A protein surface made largely of alanine and proline poses an awkward chemical problem. Such side chains are small and form no hydrogen bonds, so a binder has to cover them with nonpolar groups while also accommodating the polar residues around them. The target here, a bacterial AMP-binding enzyme C-terminal domain-containing protein, presented such a site to a helical minibinder of 71 residues. All structures and outcomes described here came from computation, and none from measurement.

The target sequence was: MSVVDRKKDMIKTGGENVASREVEEALYRLPQVSEVAVIGLPHPRWIEAVTAVIVAKPGTPPSEAQVLAHCAQHLAPFKCPKAVVFVEALPKNPSGKLLKRSLRTQFEGLYNVH

The starting binder was: GPLSRREQRRIVYEAIRRSKSPRIRRRARRLAERDLTLGTAYLIANAQQATLPPRLVRRLERIFRILRAEQ

The site centred on a target helix bearing Ala65, Leu68, Ala69 and Ala72, with Pro77 and Cys80 in the following loop. Glu64, Gln66, Gln73 and Lys82 gave this target patch a polar border. The binder faced it with its second, third and fourth helices. Each mutation was made in the working design, meaning the best one so far, which at first was the starting binder.

Leu38→Trp yielded a binder predicted to grip the target less firmly than the working design. Leu38, in the binder's third helix, had rested against target Ala72, Pro77 and Cys80, where the helix gives way to the loop. With tryptophan, no reliable binding arrangement emerged. The rigid indole ring was probably too large for that corner.

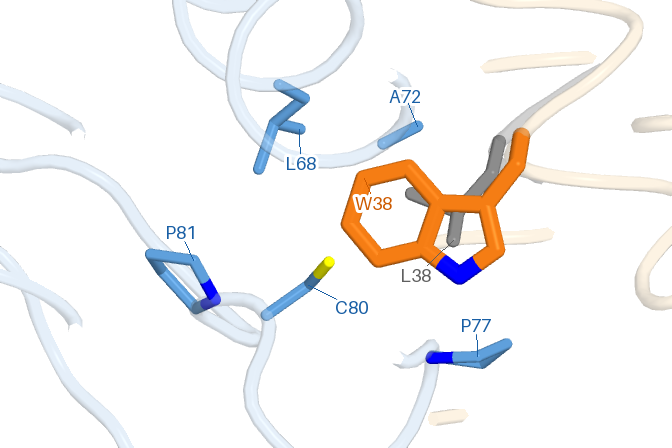
Leu38→Trp is shown near target Leu68, Ala72, Pro77 and Cys80, with the old side chain gray, the new one orange and target residues blue. The close-ups each come from a single predicted structure, whose polar contacts are dashed; the discussion ignores those that don't recur across predictions.

Following Gln71→Ile, the modelled complex was about equally stable. Gln71, the binder's last residue, had lain against target Lys82 and made a backbone hydrogen bond to target His43. Isoleucine exchanged these for a contact with target Pro44. The chain end apparently could settle in more than one place, and with nothing gained, glutamine stayed.

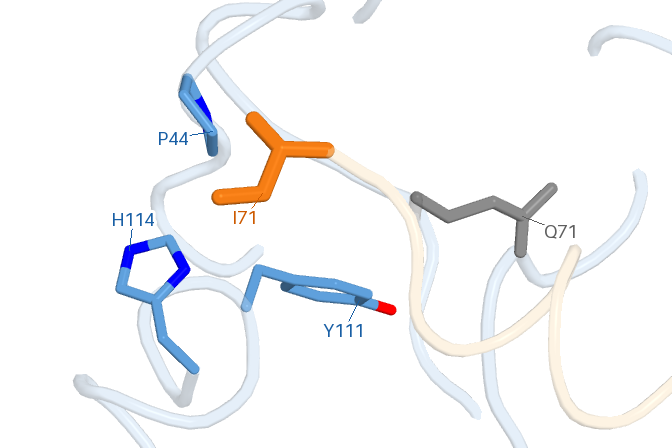
Gln71→Ile is shown with target Pro44, Tyr111 and His114, the old binder laid onto the new pose.

The Ala41→Trp design behaved in the prediction as a poorer binder. Ala41, in the third helix, had touched target Ala65, and after the mutation the binder could not be placed with confidence. Two alanines in contact bring their backbones close together, which suggested that there was little room for a double ring.

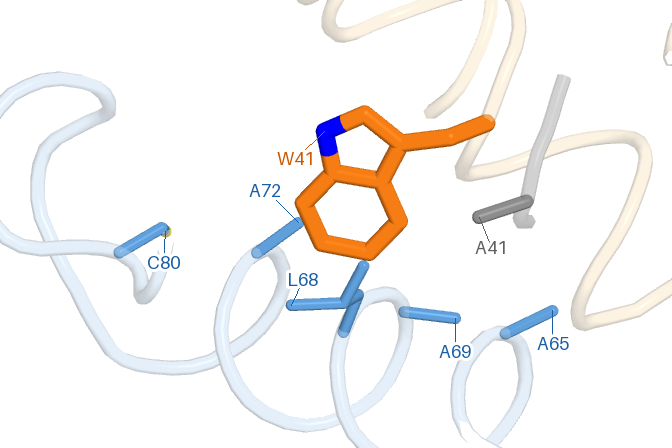
Ala41→Trp is shown with target Ala65, Leu68, Ala69, Ala72 and Cys80.

According to the model, Glu61→Arg likely diminished binding. Glu61, in the binder's fourth helix, had made no lasting contact with the target, and the mutant's placement was uncertain, so contacts did not explain the loss. One possibility was that glutamate steadied its own helix by pairing with nearby Arg58 and Arg65, which another arginine would repel.

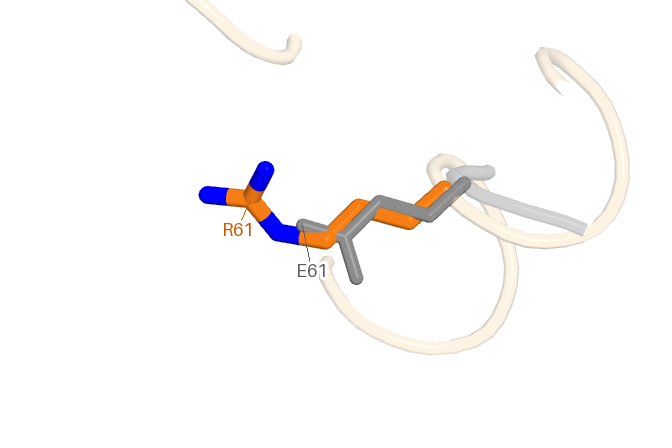
Glu61→Arg is shown with no target residue close enough to be drawn.

In this binder, Asp35→Leu reduced predicted binding. Asp35 lay in the loop between the second and third helices, with no steady target partner at this stage, and the leucine design gave no dependable complex. Lost contacts could not account for this. Aspartate often shapes a turn by hydrogen bonding to nearby backbone, a role that leucine could not have filled.

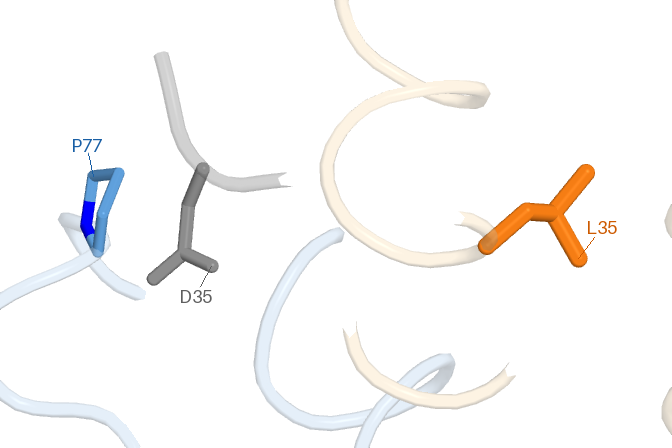
Asp35→Leu is shown near target Pro77, the variant laid onto the earlier design's pose.

Ala41→Val gave a binder expected to hold the target less firmly than the working design. The alanine's contact with target Ala65 again gave way to an unresolved arrangement. Valine is only modestly larger, but it branches next to the backbone and suits helices less well. Together with the tryptophan result, this pointed to a tight space at position 41.

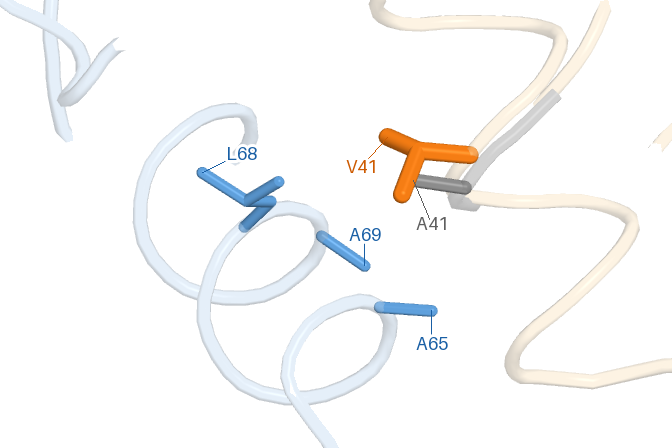
Ala41→Val is shown with target Ala65, Leu68 and Ala69.

After Gln71→Val, the computed complex was about as stable as before. Valine kept both the backbone hydrogen bond to target His43 and the contact with target Lys82. A bond made by the main chain needs no particular side chain, which probably explained the tolerance. The working design was still the starting binder.

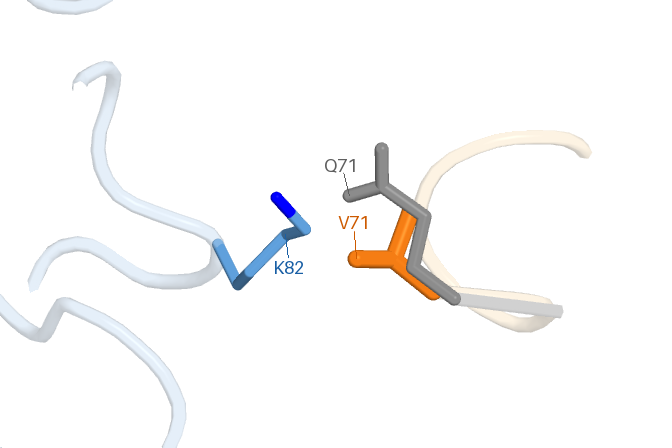
Gln71→Val is shown beside target Lys82.

The Arg27→Glu design behaved as a greatly improved binder in the prediction. Position 27, in the binder's second helix, only grazed target Gln73 with either side chain, so direct contacts did not explain the gain. Arg27 had been surrounded by the binder's own Arg23, Arg26 and Arg30, and a negative charge among them may have replaced repulsion with helix-stabilizing ion pairs. Glu27 was carried forward in the working design.

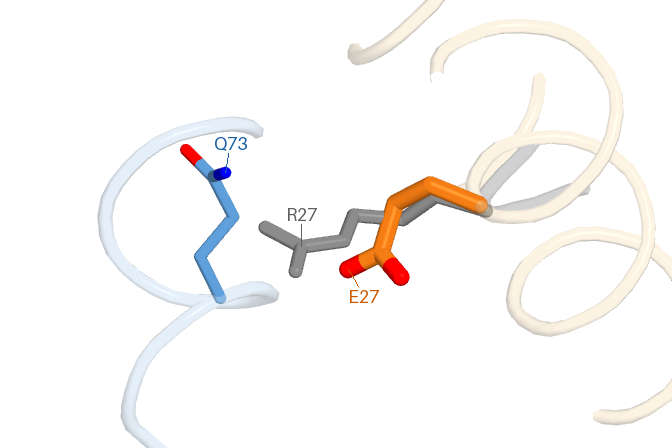
Arg27→Glu is shown beside target Gln73.

By the model's account, Ile44→Phe likely weakened binding severely. Ile44, in the third helix, had pressed against target Ala65, whereas the phenylalanine design found no convincing position on the target. Both residues are hydrophobic, so the likely difficulty was shape, with a long, flat ring unable to sit where a compact branched chain had fitted.

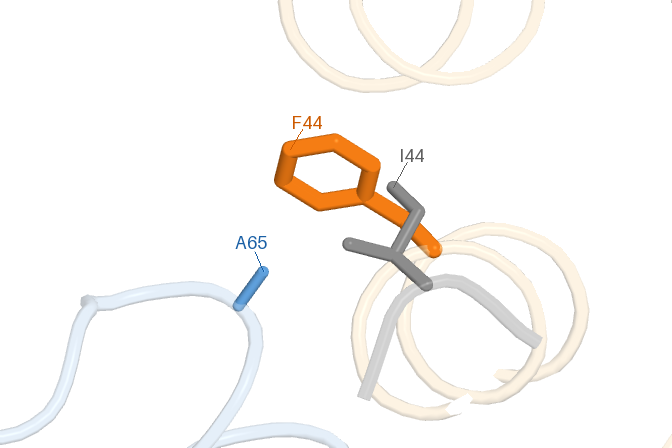
Ile44→Phe is shown beside target Ala65.

The Phe64→Ile design was a far weaker predicted binder than the working design. From the fourth helix, Phe64 had spread across target Glu64, Ala65 and Leu68, and with isoleucine the docking became uncertain. The shorter side chain presumably could not cover the same surface. Thus phenylalanine and isoleucine could not stand in for each other at either position 44 or 64.

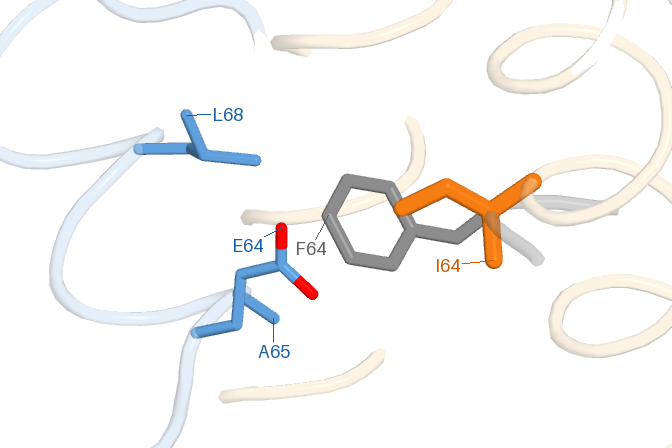
Phe64→Ile is shown with target Glu64, Ala65 and Leu68.

In the working design, Arg68→Trp reduced computed binding. Arg68, in the fourth helix, had lain along target Glu64, Leu68 and Lys82, forming a salt bridge with Glu64 and a hydrogen bond to the Lys82 backbone. Tryptophan instead met target Leu68, Ala72 and Cys80 and hydrogen bonded to the backbone of target Pro81.

The whole binder shifted as well. Its Ala41 gained target Ala69, and its Ile44 gained target Gln66 and Ala69, but its Leu31 left target Ala72, and its Arg34 and Leu38 left target Pro77. The new packing apparently did not repay the loss of the salt bridge and the original fit.

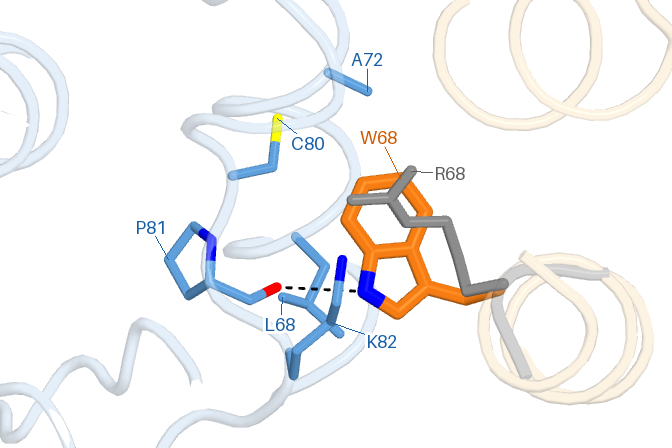
Arg68→Trp is shown with target Leu68, Ala72, Cys80, Pro81 and Lys82, the old binder laid onto the new pose.

Arg68→Asp produced a binder predicted to grip far less firmly than the working design. No trustworthy complex remained in which to trace new contacts. Aspartate is short, cannot donate the hydrogen bond that arginine gave to the target's Lys82 backbone, and would probably repel target Glu64. Unlike tryptophan, it also offered little nonpolar surface in compensation.

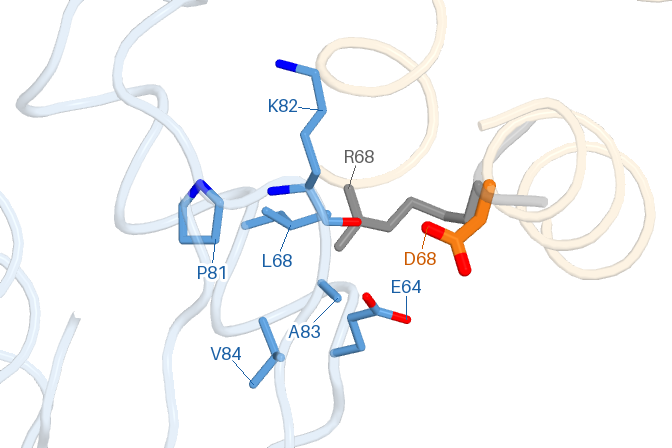
Arg68→Asp is shown with target Glu64, Leu68 and Lys82 among others, the variant laid onto the earlier design's pose.

Following Leu38→Ser, the modelled complex was much less stable. Leucine had reached target Ala72, Pro77 and Cys80, while serine merely brushed Ala72. Binder Ala41 gained a contact with target Ala69, and binder Glu70 a backbone hydrogen bond to target Arg45, but these did not rescue the design. Since both a larger and a smaller residue had fared worse, position 38 seemed to need a medium-sized nonpolar side chain.

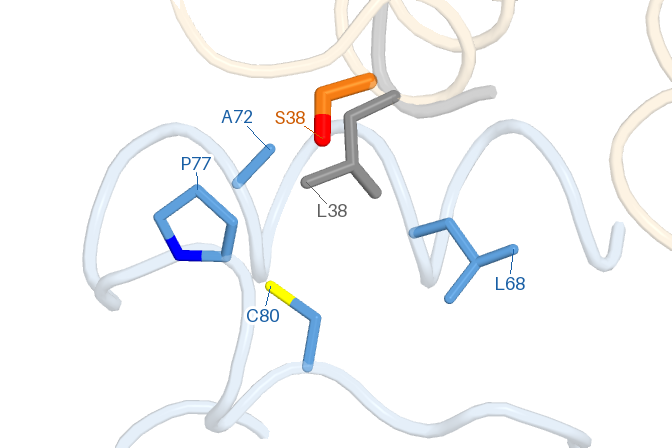
Leu38→Ser is shown with target Leu68, Ala72, Pro77 and Cys80.

The Thr51→Gly design behaved as an improved binder in the model. Position 51, in the loop between the third and fourth helices, had no steady target contact before or after, so the interface offered no explanation. Glycine can adopt backbone angles that are unfavorable for threonine, and it may have let the two helices settle with less strain. Gly51 joined Glu27 in the working design.

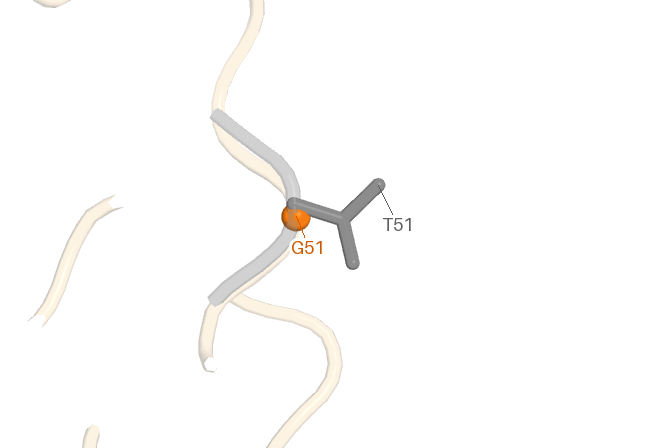
Thr51→Gly is shown with no target residue near enough to appear.

The prediction indicated that Tyr42→His likely diminished binding sharply. Tyr42, in the third helix, had covered target Ala69 and Gln73, and the histidine design had no well-defined place on the target. Although histidine is also aromatic, its smaller, more polar ring probably made a poorer cover for the alanine methyl group and the glutamine side chain.

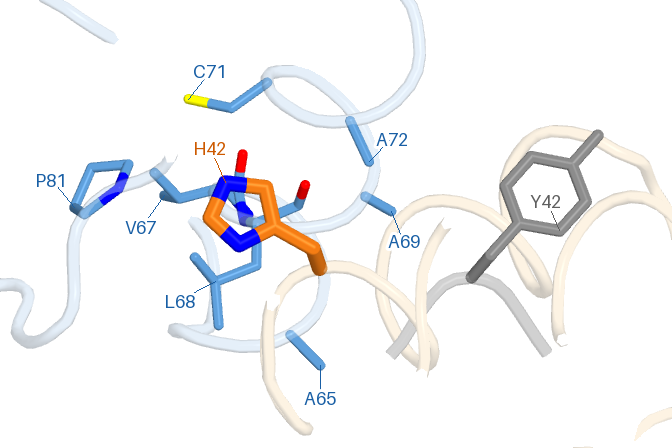
Tyr42→His is shown with target Ala65, Leu68, Ala69 and Ala72 among others, the variant laid onto the earlier design's pose.

The Leu31→Ile design was a far stronger predicted binder than the working design. Both side chains, projecting from the second helix, sat against target Ala72, so no new partner explained the difference. The two residues are isomers, and moving the branch closer to the backbone may have improved the fit against the target or within the binder. Ile31 was kept in the working design.

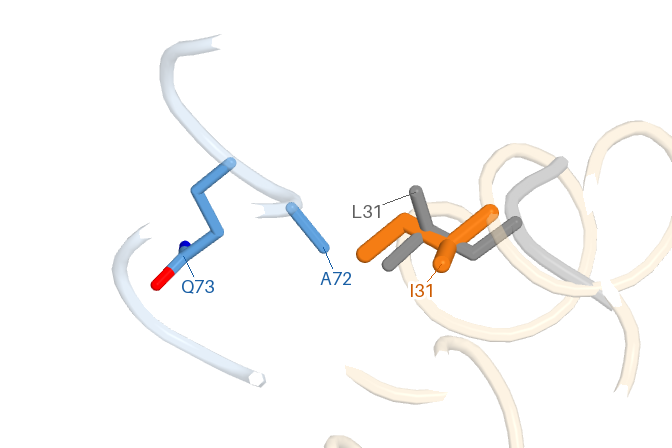
Leu31→Ile is shown with target Ala72 and Gln73.

In this binder, Ala45→Gln greatly reduced predicted binding. Ala45, in the third helix, had touched target Gln66. Glutamine kept that contact and also reached target Ala69, but binder Tyr42 lost its hold on Ala69 and binder Ile44 came away from target Ala65. The longer side chain seemed to have won its extra contact by displacing its neighbors.

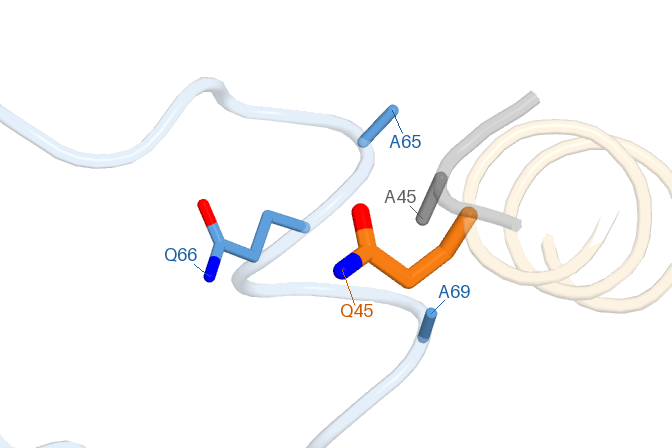
Ala45→Gln is shown with target Ala65, Gln66 and Ala69.

Ile44→Ala yielded a binder expected to hold the target much less firmly than the working design. Isoleucine had been seated against target Ala65, which alanine scarcely reached, probably leaving a gap. Read alongside the phenylalanine result, this suggested that position 44 needed enough bulk to meet the target helix without crowding it.

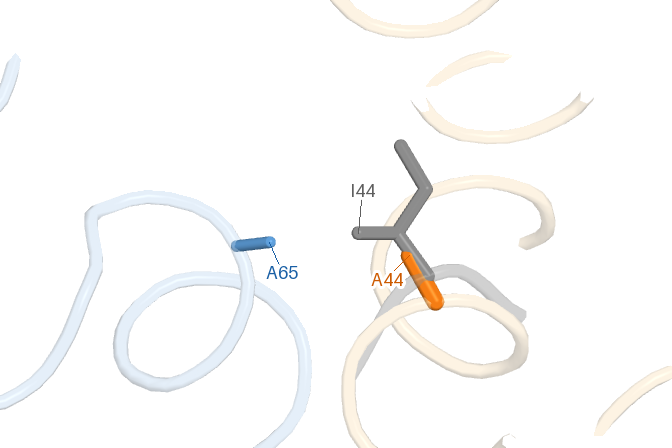
Ile44→Ala is shown beside target Ala65.

The best design overall carried Arg27→Glu, Leu31→Ile and Thr51→Gly. It was predicted to bind far better than the starting binder, and its interface was modelled with confidence. In that complex, binder Asp35 rested on target Pro77 beside binder Arg34, and binder Leu38 also reached target Leu68.

Its sequence was: GPLSRREQRRIVYEAIRRSKSPRIRREARRIAERDLTLGTAYLIANAQQAGLPPRLVRRLERIFRILRAEQ

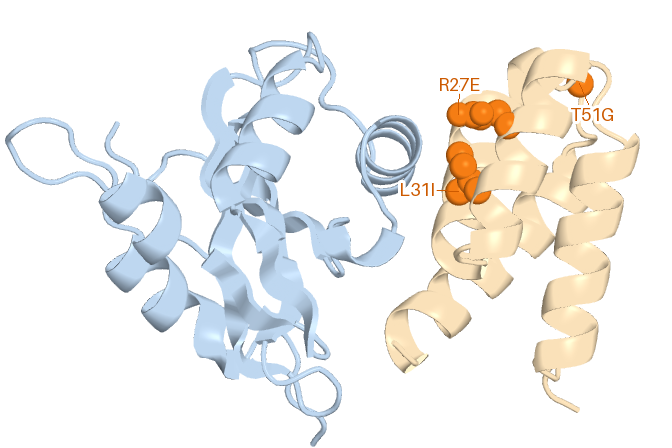
The whole final complex is shown with the target pale blue, the binder pale orange and the side chains that differ from the start as orange spheres.

Against this target, the predictions favored a closely fitted nonpolar face. Its aliphatic residues were Ile31 on target Ala72, Leu38 between the target's helix and loop, and Ile44 on target Ala65. Alanine was preferred at binder positions 41 and 45, where space appeared scarce. Broad aromatic rings were preferred at 42 and 64, with tyrosine over target Ala69 and Gln73 and phenylalanine over target Ala65 and Leu68. At the polar border, the long, positive Arg68 joined target Glu64 and the Lys82 backbone. Outside the main contacts, the predictions favored acidic residues at binder positions 27, 35 and 61 and glycine at 51, while position 71 tolerated both replacements tried.

The changes to avoid, by the same predictions, were added bulk at 38, 41, 44 or 45, smaller side chains at 38, 42, 44 or 64, and loss of the arginine at 68, above all to a negative charge facing target Glu64.